Design review of a minibinder against ribosome-binding factor A

The site on ribosome-binding factor A from Spirochaetota posed a problem of mixed chemistry. Aliphatic and aromatic side chains on its helices and strands lay among charged and amide groups, so a binder had to cover greasy surface while leaving the polar groups access to water or to a partner. The starting design was a helical minibinder of 90 residues. All structures and binding effects described here were computed, and none was measured.

Target sequence: MPQSNVNPRKLRLAEAILHIVQSAIIFEVEHKDIHKTTFINRVEISDDKKYAKIFVVPGSSDIAKIENEIDALNKISGFFRKKIASEVKVRVVPELKFVFDAGYIKAESVLKTLNNLNNEDNPQ

Starting binder sequence: PSEAERLKAKVPRVLAAIKLAEGEDRENLIGLFRLTAFQALVADGGSEEYKEEVLRLAGEVDEEVRRAARQAISRAELLVEYLRRERAAQ

Predicted structure:
């Protein structure tokens, strides 16, 4: 099996950031464009740990509201960085960039395709 | 059917798709499972019975997927607790 090159400290930092951001969205953020049901699906941290990309599944299906939510999250990134600084022992807190998570859309398409194959293999 | 019933029915369908998928498709489906399980758990109200069901179903696939279930449960518990606090404050 190929061996993972992923740094365990990078993985632990990514999980910590994910938990802190998700918790803050639910318990601390009061913003008209940010929904309590917004889901932080995964966090990618750069190799030098200076940047973190945060993949967001928004709380709304409305495209305009999705764009507003991502923009709002990025505009308050300083708030999230302060919380990370207080809860995680790191020299430098990564710069945060919130992006729309397109992965679940691709997964929905794959799910539909696989269900069609199952129906064809087991007709009723 | 209720929103909770629809979401709960979707969970095993996503898990079945994970069993058939490889590579990037599999990774994306695990992400969809995490999201779907989170939504179903919140809609359910986070009962211990349903948490155990989600863990059981995920564990039948493999440990990676069971880990995703634990992640979904952890996130759902935060939101369920928030909603319970909001209701109690009325």
């Amino acid at each position: 099996m190929p061996q993972s090159n992923v740094n365990p400290r990078k993985l632990r930092l990514a999980e910590a950031i994910l938990h802190i951001v998700q918790s803050a969205i639910i318990f601390e953020v009061e913003h008209k464009d940010i929904h309590k049901t917004t889901f932080i699906n995964r966090v990618e941290i750069s190799d030098d740990k200076k940047y973190a990309k945060i993949f967001v599944v928004p709380g709304s299906s409305d495209i305009a509201k999705i764009e507003n939510e991502i923009d709002a999250l990025n505009k308050i990134s300083g708030f999230f960085r302060k919380k990370i600084a207080s809860e995680v022992k790191v020299r430098v807190v990564p710069e945060l960039k919130f992006v729309f998570d397109a992965g679940y859309i691709k997964a929905e398409s794959v799910l539909k395709t696989l269900n069609n194959l199952n129906n064809e293999d087991n007709p009723q | 059917p209720s929103e909770a019933e629809r979401l709960k029915a979707k969970v095993p369908r996503v898990l079945a798709a994970i069993k058939l998928a490889e590579g990037e498709d599999r990774e994306n489906l695990i992400g969809l499972f995490r999201l779907t399980a989170f939504q179903a758990l919140v809609a359910d109200g986070g009962s211990e019975e349903y948490k155990e069901e989600v863990l059981r179903l995920a564990g039948e696939v493999d440990e990676e997927v069971r880990r995703a279930a634990r992640q979904a449960i952890s996130r759902a518990e935060l939101l369920v607790e928030y909603l319970r606090r909001e209701r109690a404050a009325q």

At the start, the binder's helices 1 and 2 lay against the target helix bearing G103, Y104, A107, E108 and L111, and helix 2 also reached the strand residues F39, N41 and V57. Binder helix 4 ran along the target's L18 to F27. A script chose the mutations, and each candidate was made from, and compared with, the best design up to that point, called the template.

The first candidate carried L32→I in binder helix 2, and its predicted affinity for the target was far lower than the template's. Leucine had rested on the target's A107 and E108. Isoleucine kept A107 but exchanged E108 for Y104, and the salt bridge from binder K10 to target E108 disappeared. The two side chains are isomers, so shape was the likely issue: isoleucine branches next to the backbone, which may have changed how the helices sat together. The template kept L32.

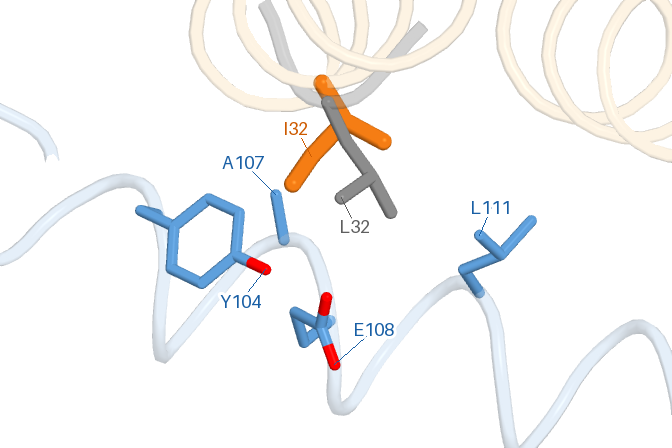
The L32→I mutation beside target Y104, A107, E108 and L111, with the old side chain in gray, the new one in orange and target residues in blue. Throughout, dashed lines are the polar contacts of just the one model drawn; the description keeps to bonds found in a majority of the models.

In the candidate combining L29→M and F38→Y, both in helix 2, the modelled interaction with the target was strengthened. Leucine at 29 had met only the target's A107, while the longer, unbranched methionine also reached V110. Tyrosine at 38 lay against target F39 as phenylalanine had, and its hydroxyl found no evident partner on the target. This candidate alone could not show which mutation mattered. Both were carried into the new template.

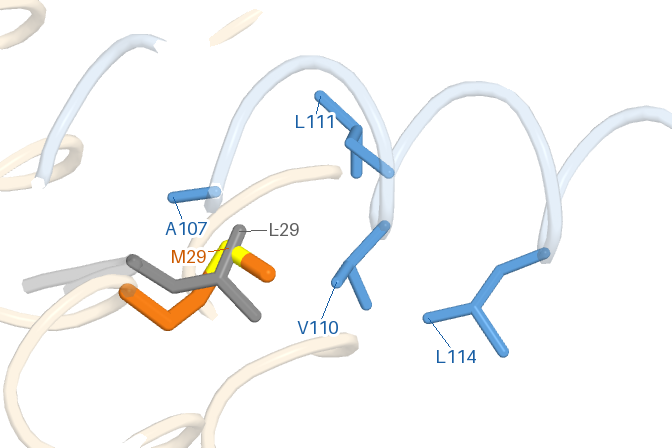
The L29→M mutation with target A107, V110, L111 and L114.

In silico, L78→Y in helix 4 lowered affinity for the target. Leucine had nestled among the target's H19, Q22, S23 and F27. Tyrosine retained S23 and F27 and formed a hydrogen bond with H19, but lost Q22. A long, flat ring probably fitted this spot less well than a compact aliphatic group, and a hydrogen bond may gain little when both partners must give up water to make it. L78 stayed.

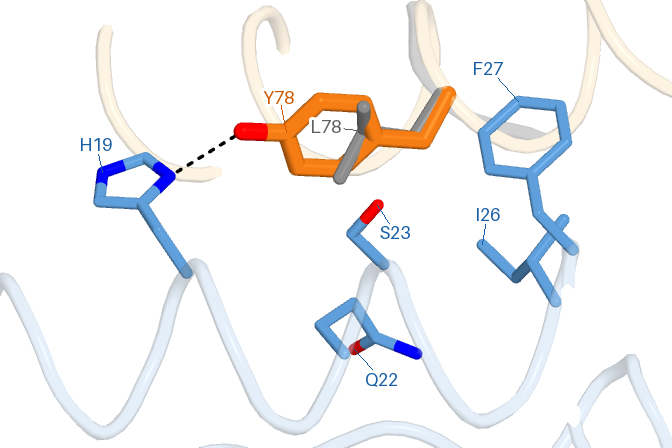
The L78→Y mutation with target H19, Q22, S23, I26 and F27.

The next candidate changed the neighboring position, L79→M, and its computed affinity was higher than the template's. In the template, leucine had only grazed the target's I26, K36 and T37, whereas methionine settled against I26. Its flexible chain plausibly allowed a closer fit to that hydrophobic residue, making one steady contact worth more than several marginal ones. M79 joined the template.

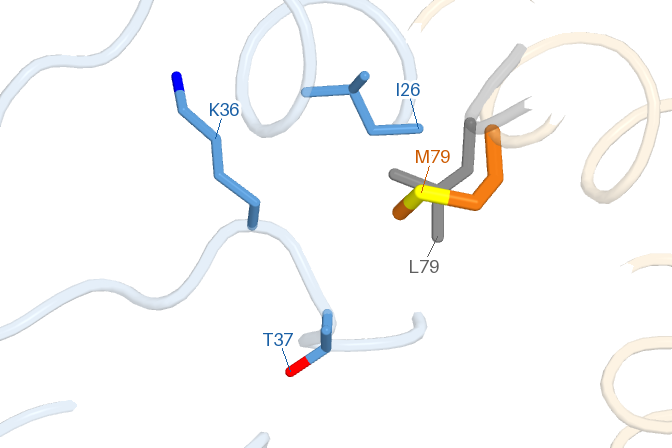
The L79→M mutation with target I26, K36 and T37.

With A21→F, in the loop after binder helix 1, the predicted interaction was essentially preserved. Alanine had made no lasting contact with the target, and phenylalanine reached V110. The pairing was chemically reasonable, but a ring on a loop at the rim of the interface may have stayed too exposed or mobile to contribute. The mutation was not kept.

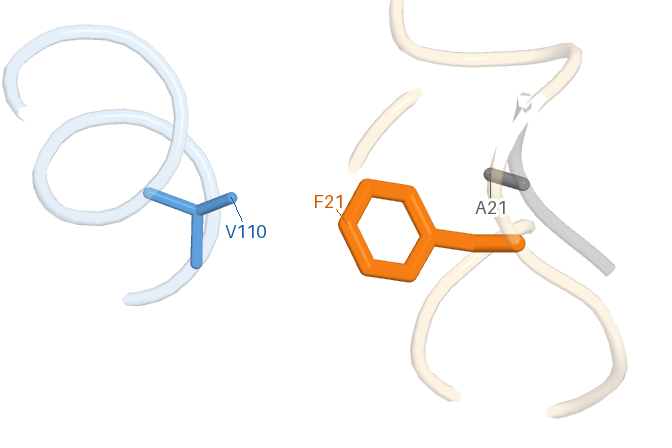
The A21→F mutation with target V110.

Together, L32→Q and R34→M in helix 2 were predicted to lower affinity sharply. Glutamine at 32 kept the target's A107 and L111 but, like isoleucine earlier, traded E108 for Y104, and it brought an amide onto a largely nonpolar patch. Arginine at 34 had leaned on target F39 and hydrogen-bonded to both the backbone and side chain of N41. Methionine could not supply those bonds and only brushed the two residues.

Elsewhere, binder G31 lost its backbone hydrogen bond to N41 and binder L35 lost V57, although M29 gained L111. Helix 2 appeared to have loosened its hold on the target's strands. The loss could not be divided between the mutations, and neither was kept.

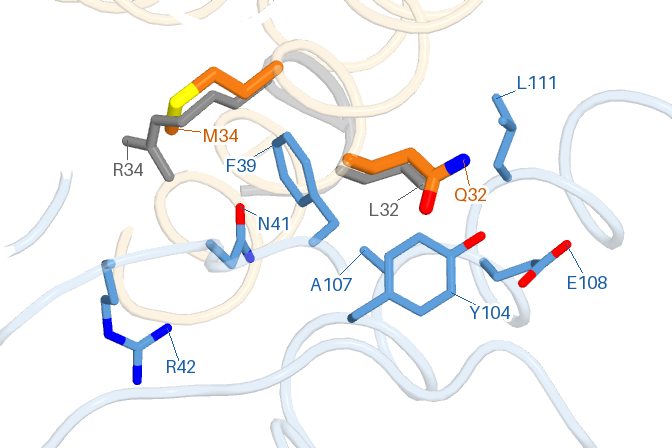
The L32→Q and R34→M mutations with target F39, N41, R42, Y104, A107, E108 and L111.

The candidate with N28→T in helix 2 and Q71→F in helix 4 had a lower predicted affinity than the template. Threonine kept asparagine's contact with target G103 and added A107, and a salt bridge appeared between binder D25 and target K106. Glutamine at 71 had hydrogen-bonded to target E15, which phenylalanine merely skimmed. Taking a polar partner away from a carboxylate was one possible cost, and threonine's modest helix propensity was another, but the two were not tested apart. The template was unchanged.

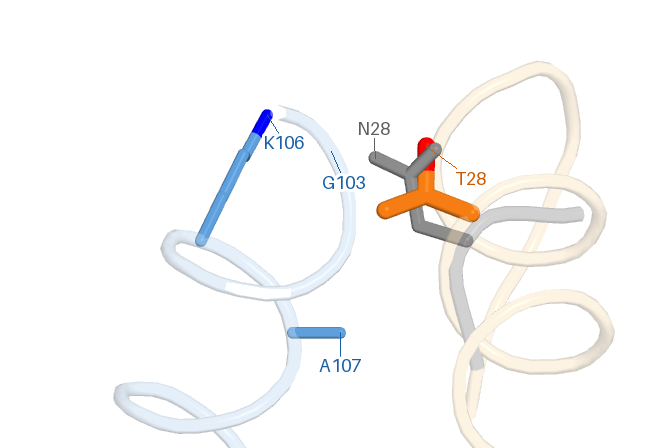
The N28→T mutation with target G103, K106 and A107.

In the L35→Q candidate, the computed interaction was greatly weakened. This helix 2 leucine had sat among the target's F39, V57 and Y104, a hydrophobic cluster where strands met helix. Glutamine still touched F39 and V57 but lost Y104. The backbone hydrogen bond from binder G31 to target N41 also went, while binder M79 picked up K36. The likeliest explanation was the cost of burying an amide among side chains that offered it little hydrogen bonding. L35 was retained.

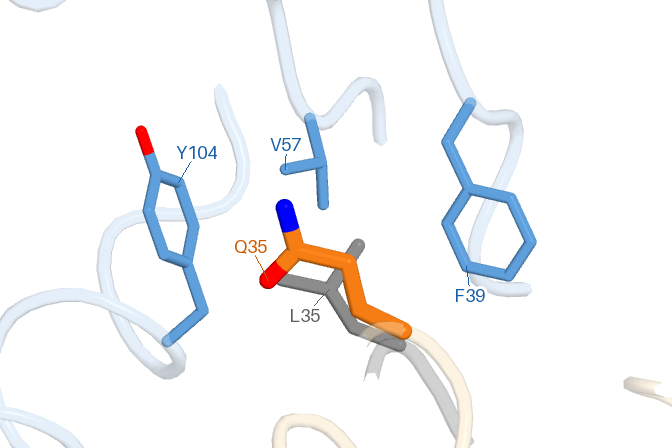
The L35→Q mutation with target F39, V57 and Y104.

In silico, R75→S in helix 4 raised affinity for the target. Arginine had stretched across the target's L18, Q22 and F39 and hydrogen-bonded to the backbone of I40. Serine gave up that bond and barely reached the other residues. Binder Q71 now met L18, and binder R34 came close to target R42, a pairing of like charges that would ordinarily be unfavorable.

These contacts did not explain the gain. Possibly the bulky, charged arginine had been costly to bury beside hydrophobic residues, and a small side chain let the helix settle more comfortably. S75 entered the template.

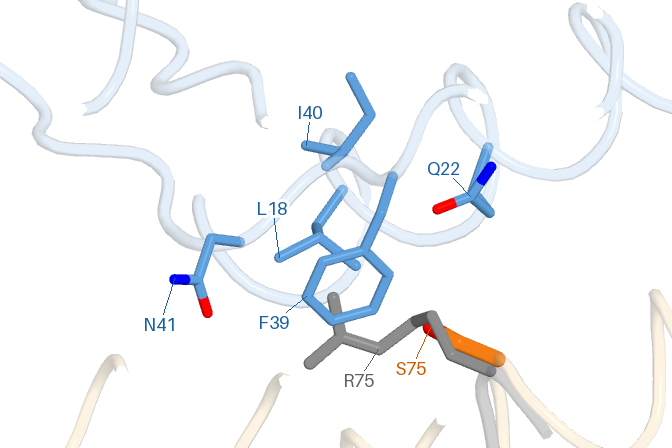
The R75→S mutation with target L18, Q22, F39, I40 and N41.

For R67→P, earlier in helix 4, predicted affinity was about the same as the template's. Arginine had touched the target's L11, and proline made no sustained contact. That contact therefore seemed dispensable. Proline lacks a backbone hydrogen bond donor and often disrupts helices, but no penalty for binding showed here. The template kept R67.

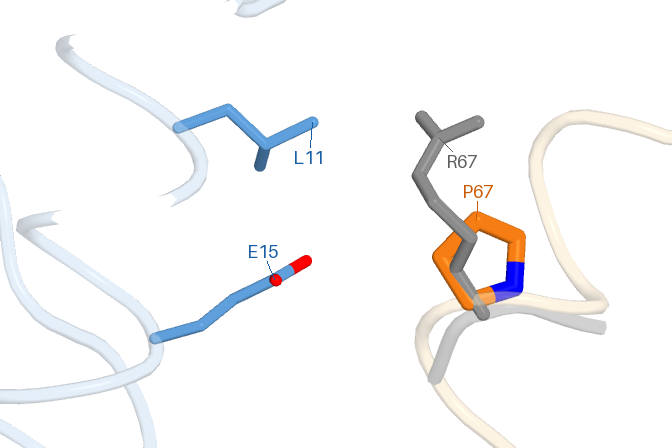
The R67→P mutation with target L11 and E15.

When K10→R in helix 1 was paired with R67→W, the modelled interaction was largely preserved. Arginine at 10 maintained the salt bridge to target E108 but lost lysine's contact with L111. Tryptophan at 67 left L11 for the target's P2 and E15, and binder Q71 lost L18. Either positive side chain apparently could serve E108, and position 67 again looked permissive, although opposing effects could have cancelled. Neither mutation was adopted.

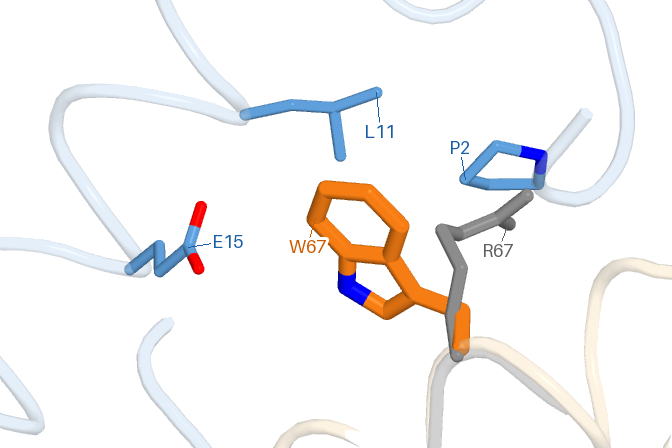
The R67→W mutation with target P2, L11 and E15.

Y82→H, near the end of helix 4, was not predicted to alter affinity appreciably. Histidine lay against the same target residues as tyrosine, namely I26, F27 and K36. A smaller, more polar ring seemed able to cover this patch adequately. Y82 remained.

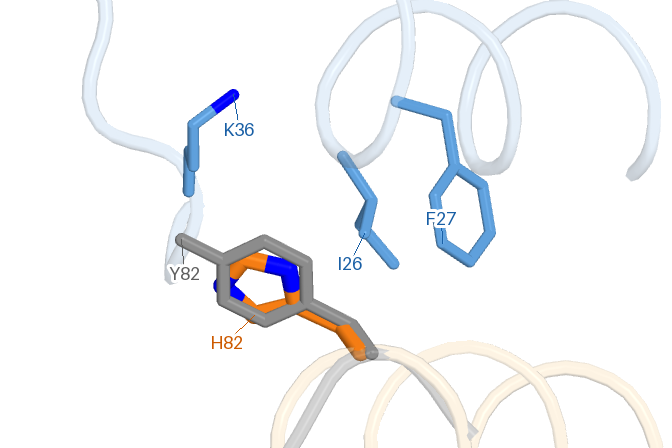
The Y82→H mutation with target I26, F27 and K36.

The computed affinity of the R13→L candidate roughly matched the template's. This helix 1 arginine had been in only glancing contact with the target's L111 and N115, and leucine did no more than graze L111. The position was probably too far out for a hydrophobic side chain to bury useful surface, and R13 stayed.

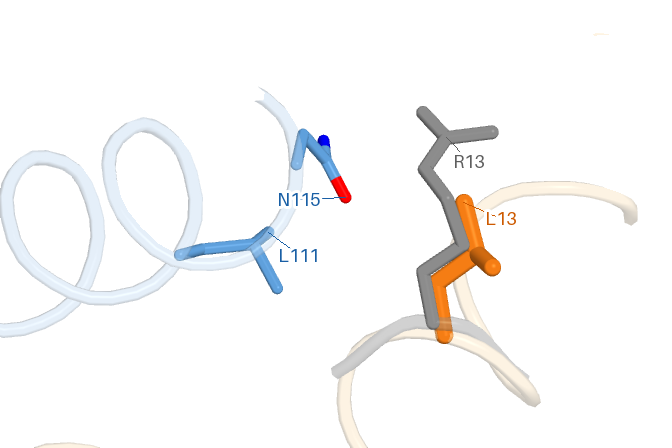
The R13→L mutation with target L111 and N115.

With M79→F, the predicted interaction held about level. Phenylalanine kept methionine's contact with target I26 and added the loop residues K36 and T37. Both side chains thus sat firmly on I26, which leucine had not done just before its replacement. This suggested that I26 was the useful partner and that the polar loop added little. M79 was kept.

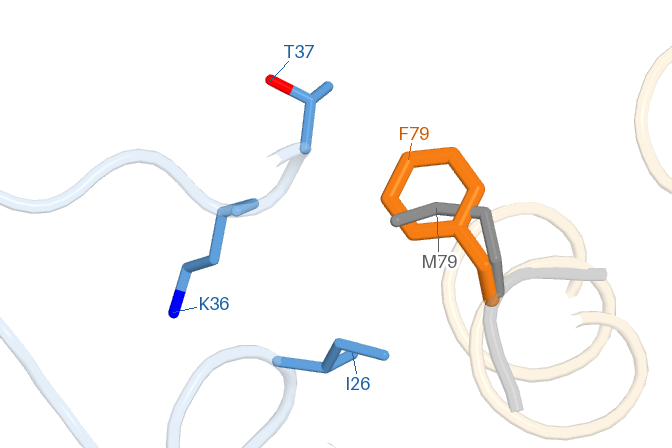
The M79→F mutation with target I26, K36 and T37.

In silico, Y82→F left affinity about where it was. The ring still met the target's I26, F27 and K36, so the tyrosine hydroxyl appeared unnecessary. Taken with the histidine result, this showed that the predictions accepted several aromatic rings here. The template retained Y82.

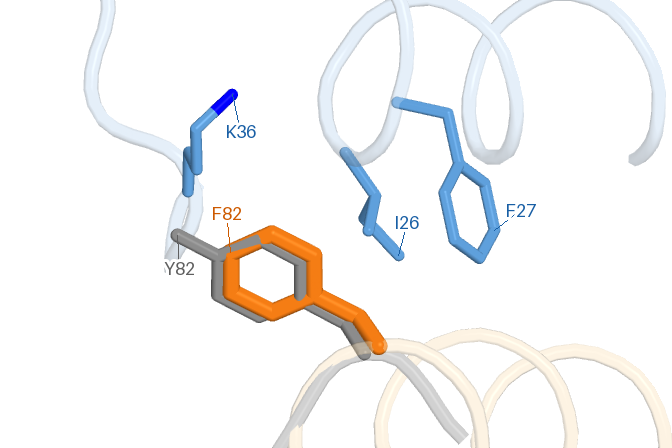
The Y82→F mutation with target I26, F27 and K36.

The reversion M29→L gave a predicted affinity close to the template's. Leucine kept target A107 and lost V110, while a salt bridge formed between binder E24 and target K106. Methionine's extra reach therefore seemed unimportant, as the V110 contact of A21→F had. This pointed to F38→Y as the more likely source of the earlier joint gain, though the template had since changed and the new salt bridge could have masked a loss. M29 stayed.

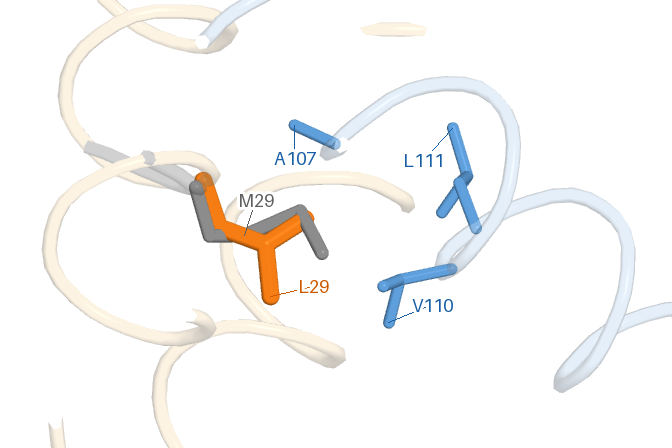
The M29→L mutation with target A107, V110 and L111.

The best design overall was the template carrying L29→M, F38→Y, R75→S and L79→M. Its predicted binding was far better than the starting design's, and its interface was modelled with confidence.

Final binder sequence: PSEAERLKAKVPRVLAAIKLAEGEDRENMIGLFRLTAYQALVADGGSEEYKEEVLRLAGEVDEEVRRAARQAISSAELMVEYLRRERAAQ

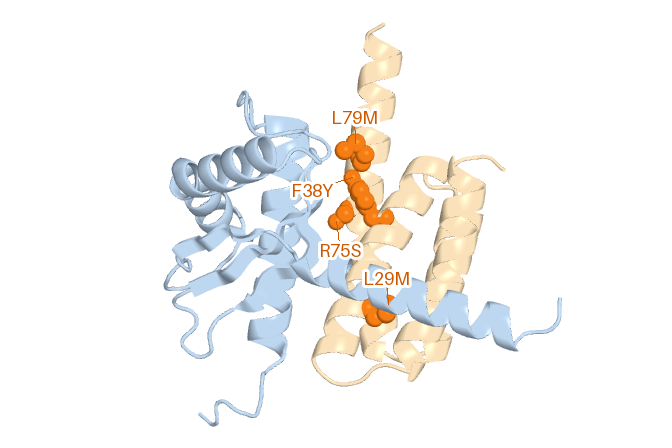
The final complex, with the target in pale blue, the binder in pale orange and the side chains that differ from the start as orange spheres.

The predictions favored a binder anchored by well-fitted leucines: L32 against the target's A107 and E108, L35 among F39, V57 and Y104, and L78 between H19 and F27. They also favored methionine or phenylalanine at binder position 79 to cover target I26, and serine over arginine at 75. The best designs had tyrosine at 38 against F39, an aromatic ring at 82, a positive charge at 10 for E108, and hydrogen bonds from G31 and R34 to target N41, although the value of those polar links was never isolated.

The changes to avoid, by these predictions, were isoleucine at 32, glutamine at 35 and tyrosine at 78, along with the pairs L32→Q with R34→M and N28→T with Q71→F. Binder positions 13, 21, 29 and 67 tolerated the substitutions tried, and extra contacts at the rim brought no clear predicted benefit.